# A minibinder against a bacterial antitoxin domain, change by change

The target was a bacterial antitoxin Xre/MbcA/ParS-like toxin-binding domain-containing protein, and the binder was a 67-residue helical miniprotein.

Target sequence: MSVPANQVLNLQSDQTRKDLARTVAALFEKWGLSAEEQLLLLGMSPESRKVLPQYRRGERALPNAPDTLARVGYLLGIHKGLRLLFPESEALRFGWVKLRNRVLEGHTPLEVMLTDGLLGVARIARFIDFQRGQ

Starting binder: VDLSKFTGQEFLKFLKKFRDYAAANGNHDYASTLAEVIEVLKKIIDNNDEKALKQLKKEMKIFLDQL

Predicted starting complex, target first:
Amino acid sequence: MSVPANQVLNLQSDQTRKDLARTVAALFEKWGLSAEEQLLLLGMSPESRKVLPQYRRGERALPNAPDTLARVGYLLGIHKGLRLLFPESEALRFGWVKLRNRVLEGHTPLEVMLTDGLLGVARIARFIDFQRGQ
Amino acid sequence: VDLSKFTGQEFLKFLKKFRDYAAANGNHDYASTLAEVIEVLKKIIDNNDEKALKQLKKEMKIFLDQL
């Protein structure tokens, strides 16, 4: 019936990677993340802190690197899933990552993503997909 | 508990108790999130928006099921 949305990202153009950077940076601000947390989610070193405002303003493209693009794909997928689960409440939608969760053994989704790197981000994306399929 | 049976005022009282309980137990992220939901709910009640009320109850149910 439909083509998976992730196939659109095969182009990896400079403008597409700028748009992705702006979008994920806006999401990080809605989640209330520190610069250090944003860099950890992107898999970037602390020395890269200065790129974050450039991403936010759409002035800088994400690196054309598989790890970075996979992380951003999962993060935007989590946001899409949260929009579908919580269409009325922005508070629940954007607060969710900081709230302790029994299925995550009392950890927050954010803690899982920060601690377990790409695999942690992917785990949370899959968790959201499962919640939507219920 | 079945939120679908609550009036808007009953739902508001429930959320306020939950927020206060979260704050008393040091769960400040929960308390802050619930405070924001409470403000939205007050506007929904003031506008007599039954569709938004029903949807917000549904979303809160999904959230509570994860606790």

The site lay mainly between target residues L85 and R102. It combined hydrophobic side chains (F86, L92, W96, L99) with loops offering hydrogen bonds, at E88–S89 and R100–R102. The binder faced it with helices 2 and 3.

All structures and effects described here came from computational prediction, and none was confirmed by experiment. Each mutant was made from, and compared with, the reference: the best design up to that point, initially the starting binder. Changes always refer to the binder.

## V37A+I62N

V37 on helix 2 rested against target L92, and I62 on helix 3 against target F86. The mutant was predicted to bind far more weakly and could not be placed reliably on the target. Loss of hydrophobic contact was a likely cause, though either change could have been responsible.

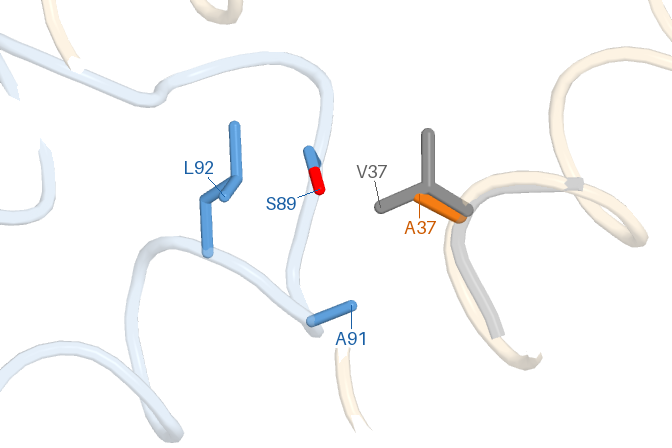
V37A near target S89, A91 and L92, with the old side chain gray, the new one orange and target residues blue. In every panel, a dashed line is a polar contact in that particular model; a bond that most other predictions lack is treated as absent in the text.

## A52L

A52 on helix 3 only grazed target E88. With leucine there, predicted binding was weaker. L52 lay against E88, but binder L56 lost its own contact with that residue, so the added bulk may merely have displaced a neighbor.

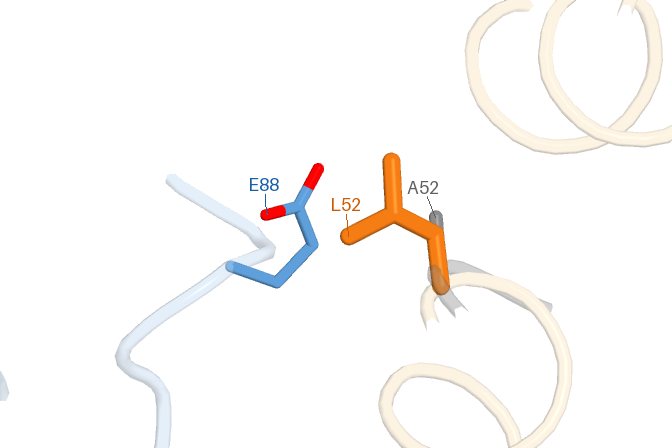
A52L beside target E88.

## F63Y+L67F

F63 on helix 3 touched target L92 and L99, while the backbone of the terminal L67 hydrogen-bonded to target R102. This pair was predicted to bind more weakly. Both positions kept their contacts and Y63 also reached target W96, but binder Y30 lost a hydrogen bond to the backbone of target R100. The larger side chains may have shifted the fit.

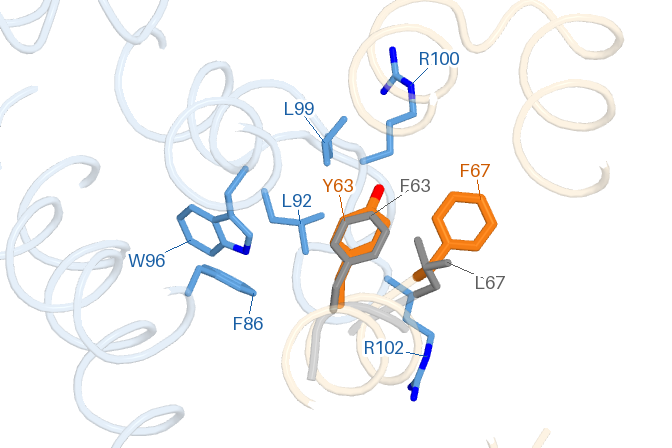
F63Y+L67F with target F86, L92, W96, L99, R100 and R102.

## E59I+F63L

E59 on helix 3 lay along target F86, P87 and E88 and hydrogen-bonded to the backbone of E88 and S89. F63 covered target L92 and L99. Predicted binding fell sharply, and no dependable complex emerged. An isoleucine side chain cannot accept hydrogen bonds, which offered a plausible explanation, although F63L was not tested separately.

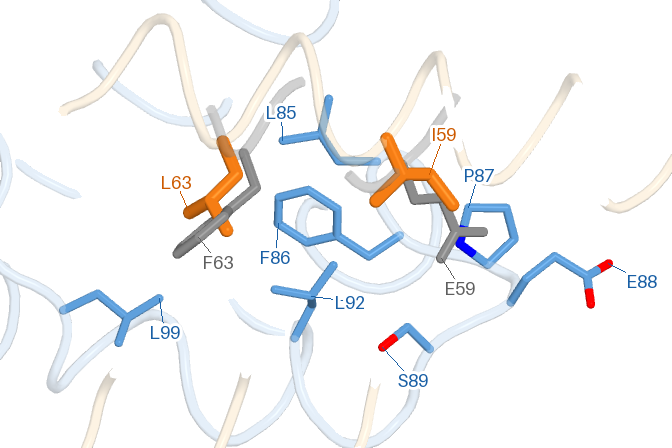
E59I+F63L with target L85 through S89, L92 and L99.

## V40P

V40 on helix 2 made only marginal contact with target E88. The proline mutant was predicted to bind far more tightly and became the reference.

P40 had no persistent target contact, and binder T33 and E36 eased away from target A91, so the contacts did not explain the gain. Proline often bends a helix and might have reseated this one.

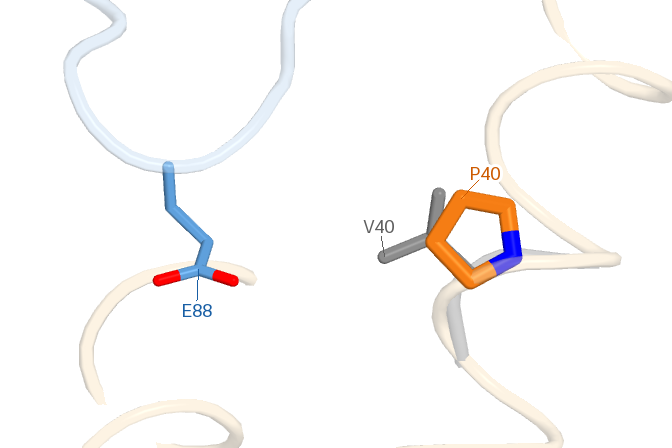
V40P near target E88.

## T33V+M60H

T33 on helix 2 touched target L92 and L99, and M60 on helix 3 also met L92. The changes produced much weaker predicted binding. V33 preserved its contacts, whereas H60 scarcely reached L92. Replacing flexible methionine with a polar ring beside a leucine seemed the likelier problem.

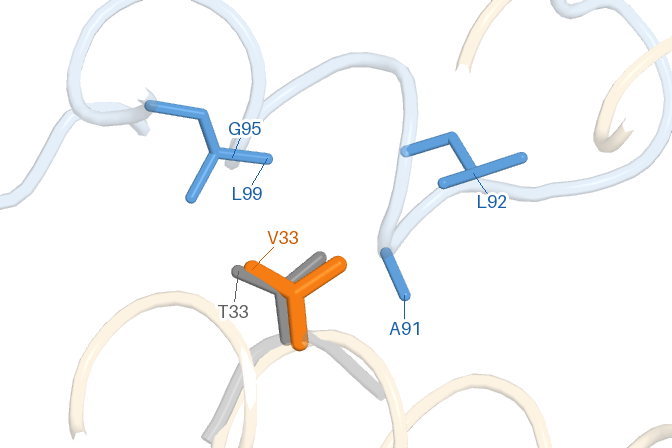
T33V among target A91, L92, G95 and L99.

## Q66I

At the end of helix 3, Q66 hydrogen-bonded to target W96 and N101, and its backbone paired with that of target R102. The mutant was predicted to bind more weakly. I66 touched target F86, W96 and Q131 and bonded to N101 through its backbone, but the bonds to W96 and R102 were gone. The extra hydrophobic contact apparently did not compensate.

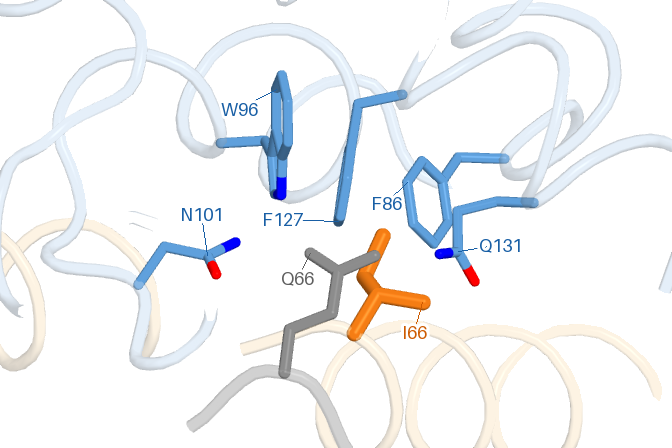
Q66I with target F86, W96, N101, F127 and Q131.

## E36I+A52D

E36 on helix 2 brushed target A91, and A52 brushed target E88. Together the changes greatly weakened predicted binding, leaving no trustworthy bound arrangement. Aspartate may have repelled E88, but a cost from E36I could not be excluded.

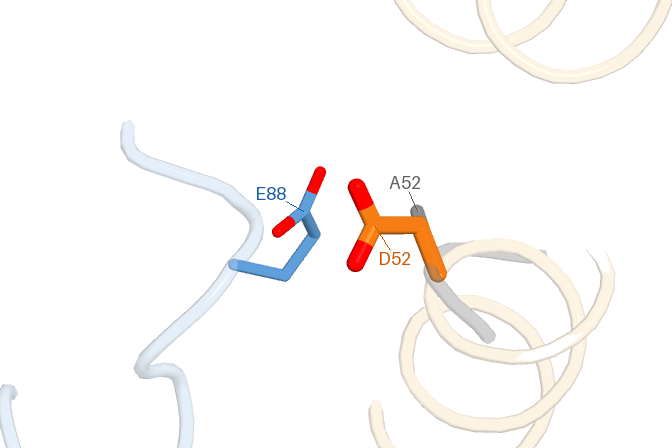
A52D beside target E88.

## E59Q+M60I

E59 held the backbone of target E88 and S89, while M60 leaned on target L92. This mutant was predicted to bind far more weakly. Q59 kept the bond to E88 but lost the one to S89, and binder Q55 and L56 drew away from E88. I60 still touched L92. A neutral amide probably suited this loop less than a carboxylate, though branching at position 60 may also have mattered.

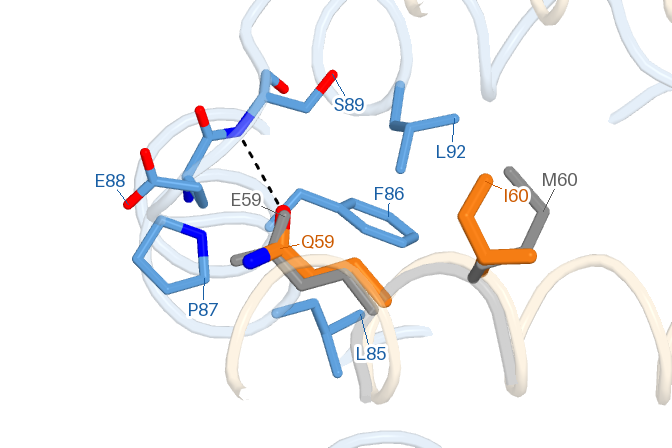
E59Q+M60I with target L85 through S89 and L92.

## P40E+L67Q

P40 had no lasting partner on the target, and L67 now only skimmed target R102. The mutant was predicted to bind more tightly, and both changes were carried forward.

E40 hydrogen-bonded to target S89 and to the backbone of E90 and A91, while the Q67 backbone bonded to R102. Target E90 and A91 began a helix, where exposed backbone NH groups typically welcome a negative charge. Such capping was a plausible source of the gain, although neither change was isolated.

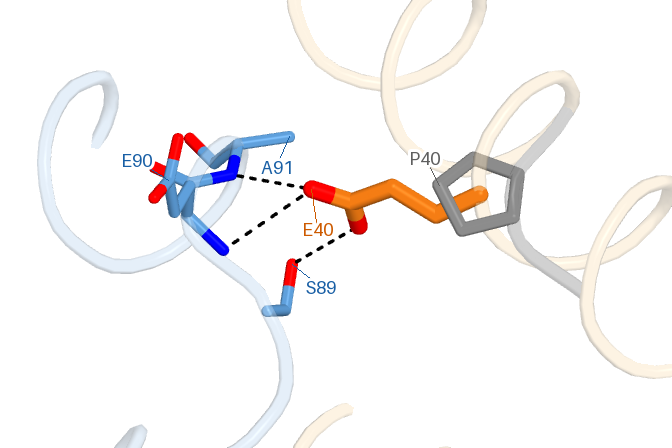
P40E with target S89, E90 and A91.

## I44Y+Q55F

I44 on helix 2 and Q55 on helix 3 both contacted target E88. The aromatic pair was predicted to bind much more weakly, and its placement was uncertain. One or both rings may have crowded the charged loop.

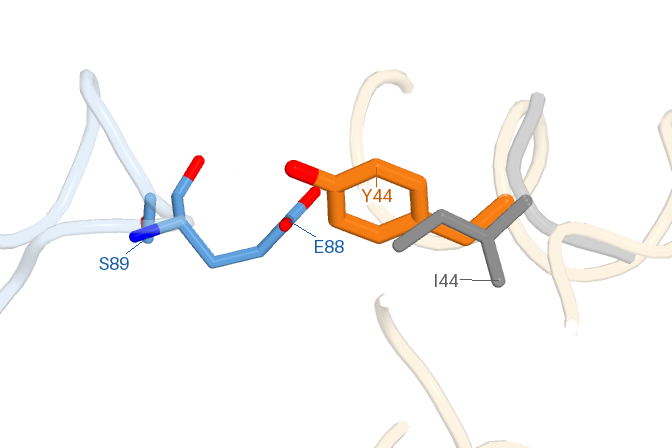
I44Y near target E88 and S89, with the mutant overlaid on the reference's pose.

## E40S+Q55H

E40 bonded to target S89, E90 and A91, and Q55 sat against target E88. A large drop in predicted binding followed. H55 still met E88, but S40 made no consistent contact. Serine was probably too short to cap the helix and lacked the charge, nor would it reproduce any bend from proline. Histidine could have added to the loss.

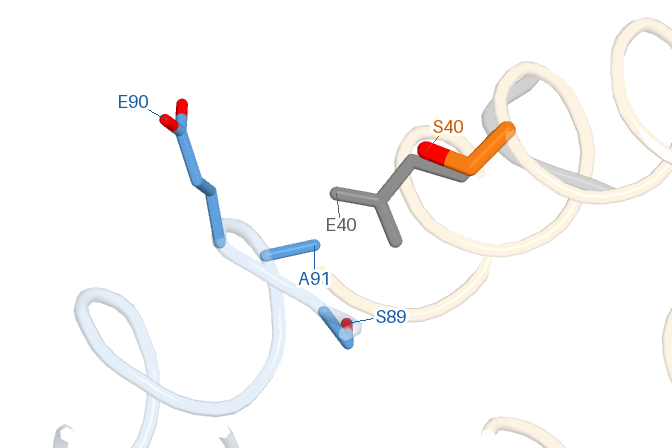
E40S with target S89, E90 and A91.

## T33I+Q67E

T33 touched target L99, and the Q67 backbone bonded to target R102. Predicted binding was about the same, so the reference stayed. I33 added contact with target G95, while E67 only grazed R100 and R102. Either both positions were tolerant or their effects cancelled.

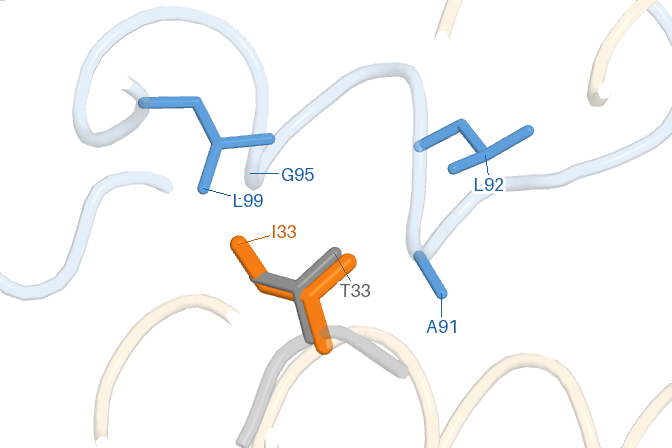
T33I among target A91, L92, G95 and L99.

## Y30F+L56E

Y30 on helix 2 lay against target L99, and L56 on helix 3 against target E88. The mutant was predicted to bind about as tightly as the reference and was not kept. F30 retained the L99 contact, suggesting that the hydroxyl was dispensable in this reference. E56 touched target S89 and came near the like-charged E88 without evident net cost.

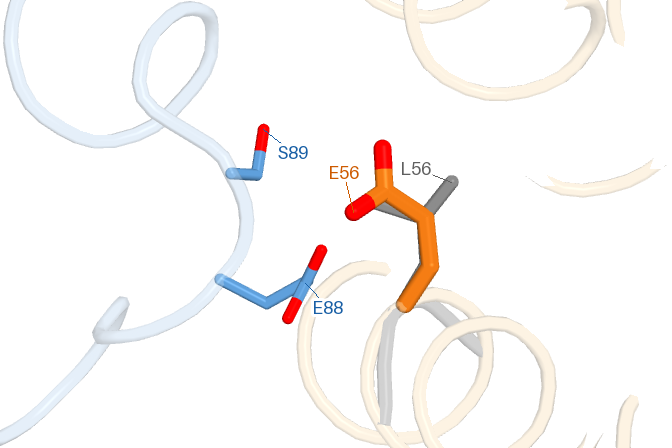
L56E beside target E88 and S89.

## F6M

F6 sat in a loop near the binder's N-terminus and had no regular target contact. Methionine left predicted binding essentially unchanged and was not adopted. M6 likewise stayed off the target, consistent with a position outside the interface.

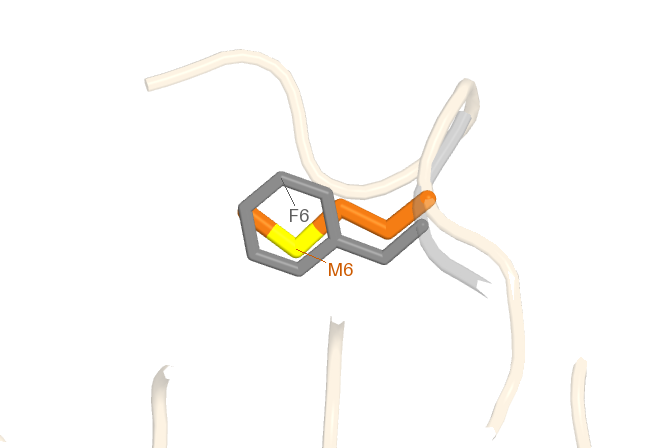
F6M, with no target residue close enough to be drawn.

## F18L+F63V

F18 on helix 1 had no sustained target contact, while F63 touched target L92 and L99. This mutant was predicted to bind more tightly and became the reference.

L18 remained off the interface. V63 met target F86 and L92, and binder Q66 settled against target N101. The smaller side chain may have let helix 3 sit closer, or L18 may have adjusted the binder's own packing.

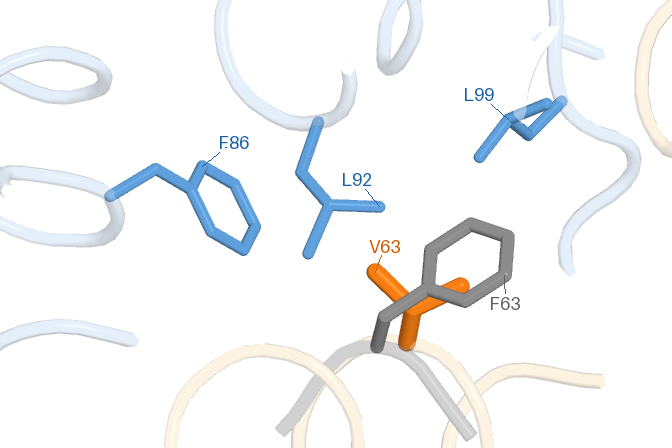
F63V with target F86, L92 and L99.

## T33V+Q66M

T33 now touched target L92, and Q66 bonded to target W96, N101 and R102. Predicted binding hardly moved, and the reference was retained.

V33 met target G95 and L99. M66 lay against target W96 and Q131 and kept the backbone pairing with R102, which may explain why it fared differently from isoleucine. The tolerance of T33V here also pointed toward M60H as the earlier liability.

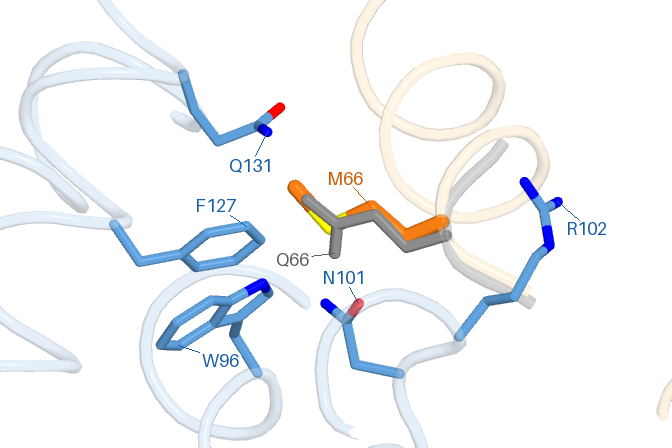
Q66M with target W96, N101, R102, F127 and Q131.

## N27D+E59D

N27, in a binder loop, lightly touched target R100, and E59 held the backbone of target E88 and S89. The mutant was predicted to bind about equally well and was not carried forward. D27 remained peripheral. D59 lost contact with target P87 but kept the backbone bonds, suggesting that the carboxylate mattered more than side-chain length.

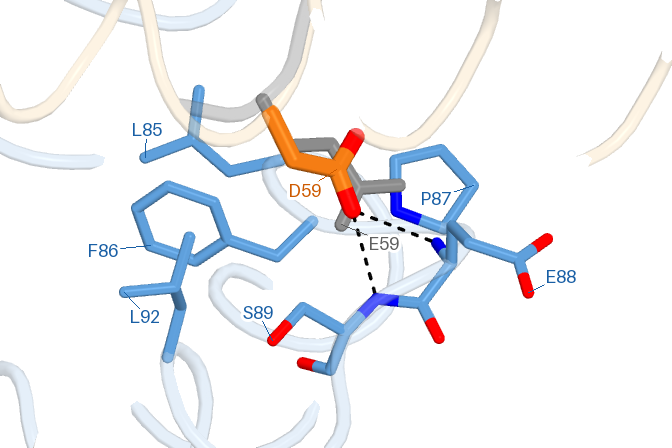
E59D with target L85 through S89 and L92.

## The final design

The best design was the reference established by F18L+F63V. It carried F18L+V40E+F63V+L67Q relative to the starting binder and was predicted to bind far more tightly, with a confidently modelled interface.

Final binder: VDLSKFTGQEFLKFLKKLRDYAAANGNHDYASTLAEVIEELKKIIDNNDEKALKQLKKEMKIVLDQQ

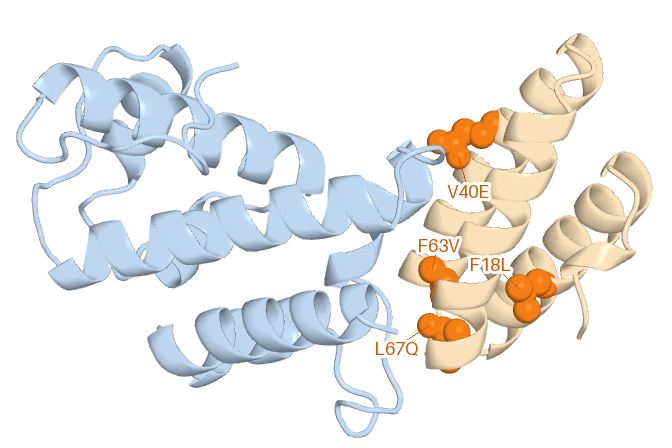
The final complex, with the target pale blue, the binder pale orange and side chains that differ from the start as orange spheres.

## What this target wants from a binder

The predictions favored carboxylates facing exposed target backbone: glutamate at binder position 40 for S89–A91, and glutamate or aspartate at 59 for E88 and S89. Beside these, they favored moderately sized hydrophobic side chains, with binder V37, M60, I62 and V63 covering target F86 and L92, and an aromatic ring at 30 against target L99. At binder position 66, glutamine or methionine preserved the backbone pairing with target R102, while position 33 appeared to accept threonine, valine or isoleucine.

The predictions disfavored losing the carboxylate at 59, serine at 40, isoleucine at 66, and smaller or more polar residues at 37, 60 and 62. They also went against added bulk at 44, 52 and 55 around target E88, and against aspartate at 52. Most of these preferences came from paired changes, so assigning them to single positions remained an inference.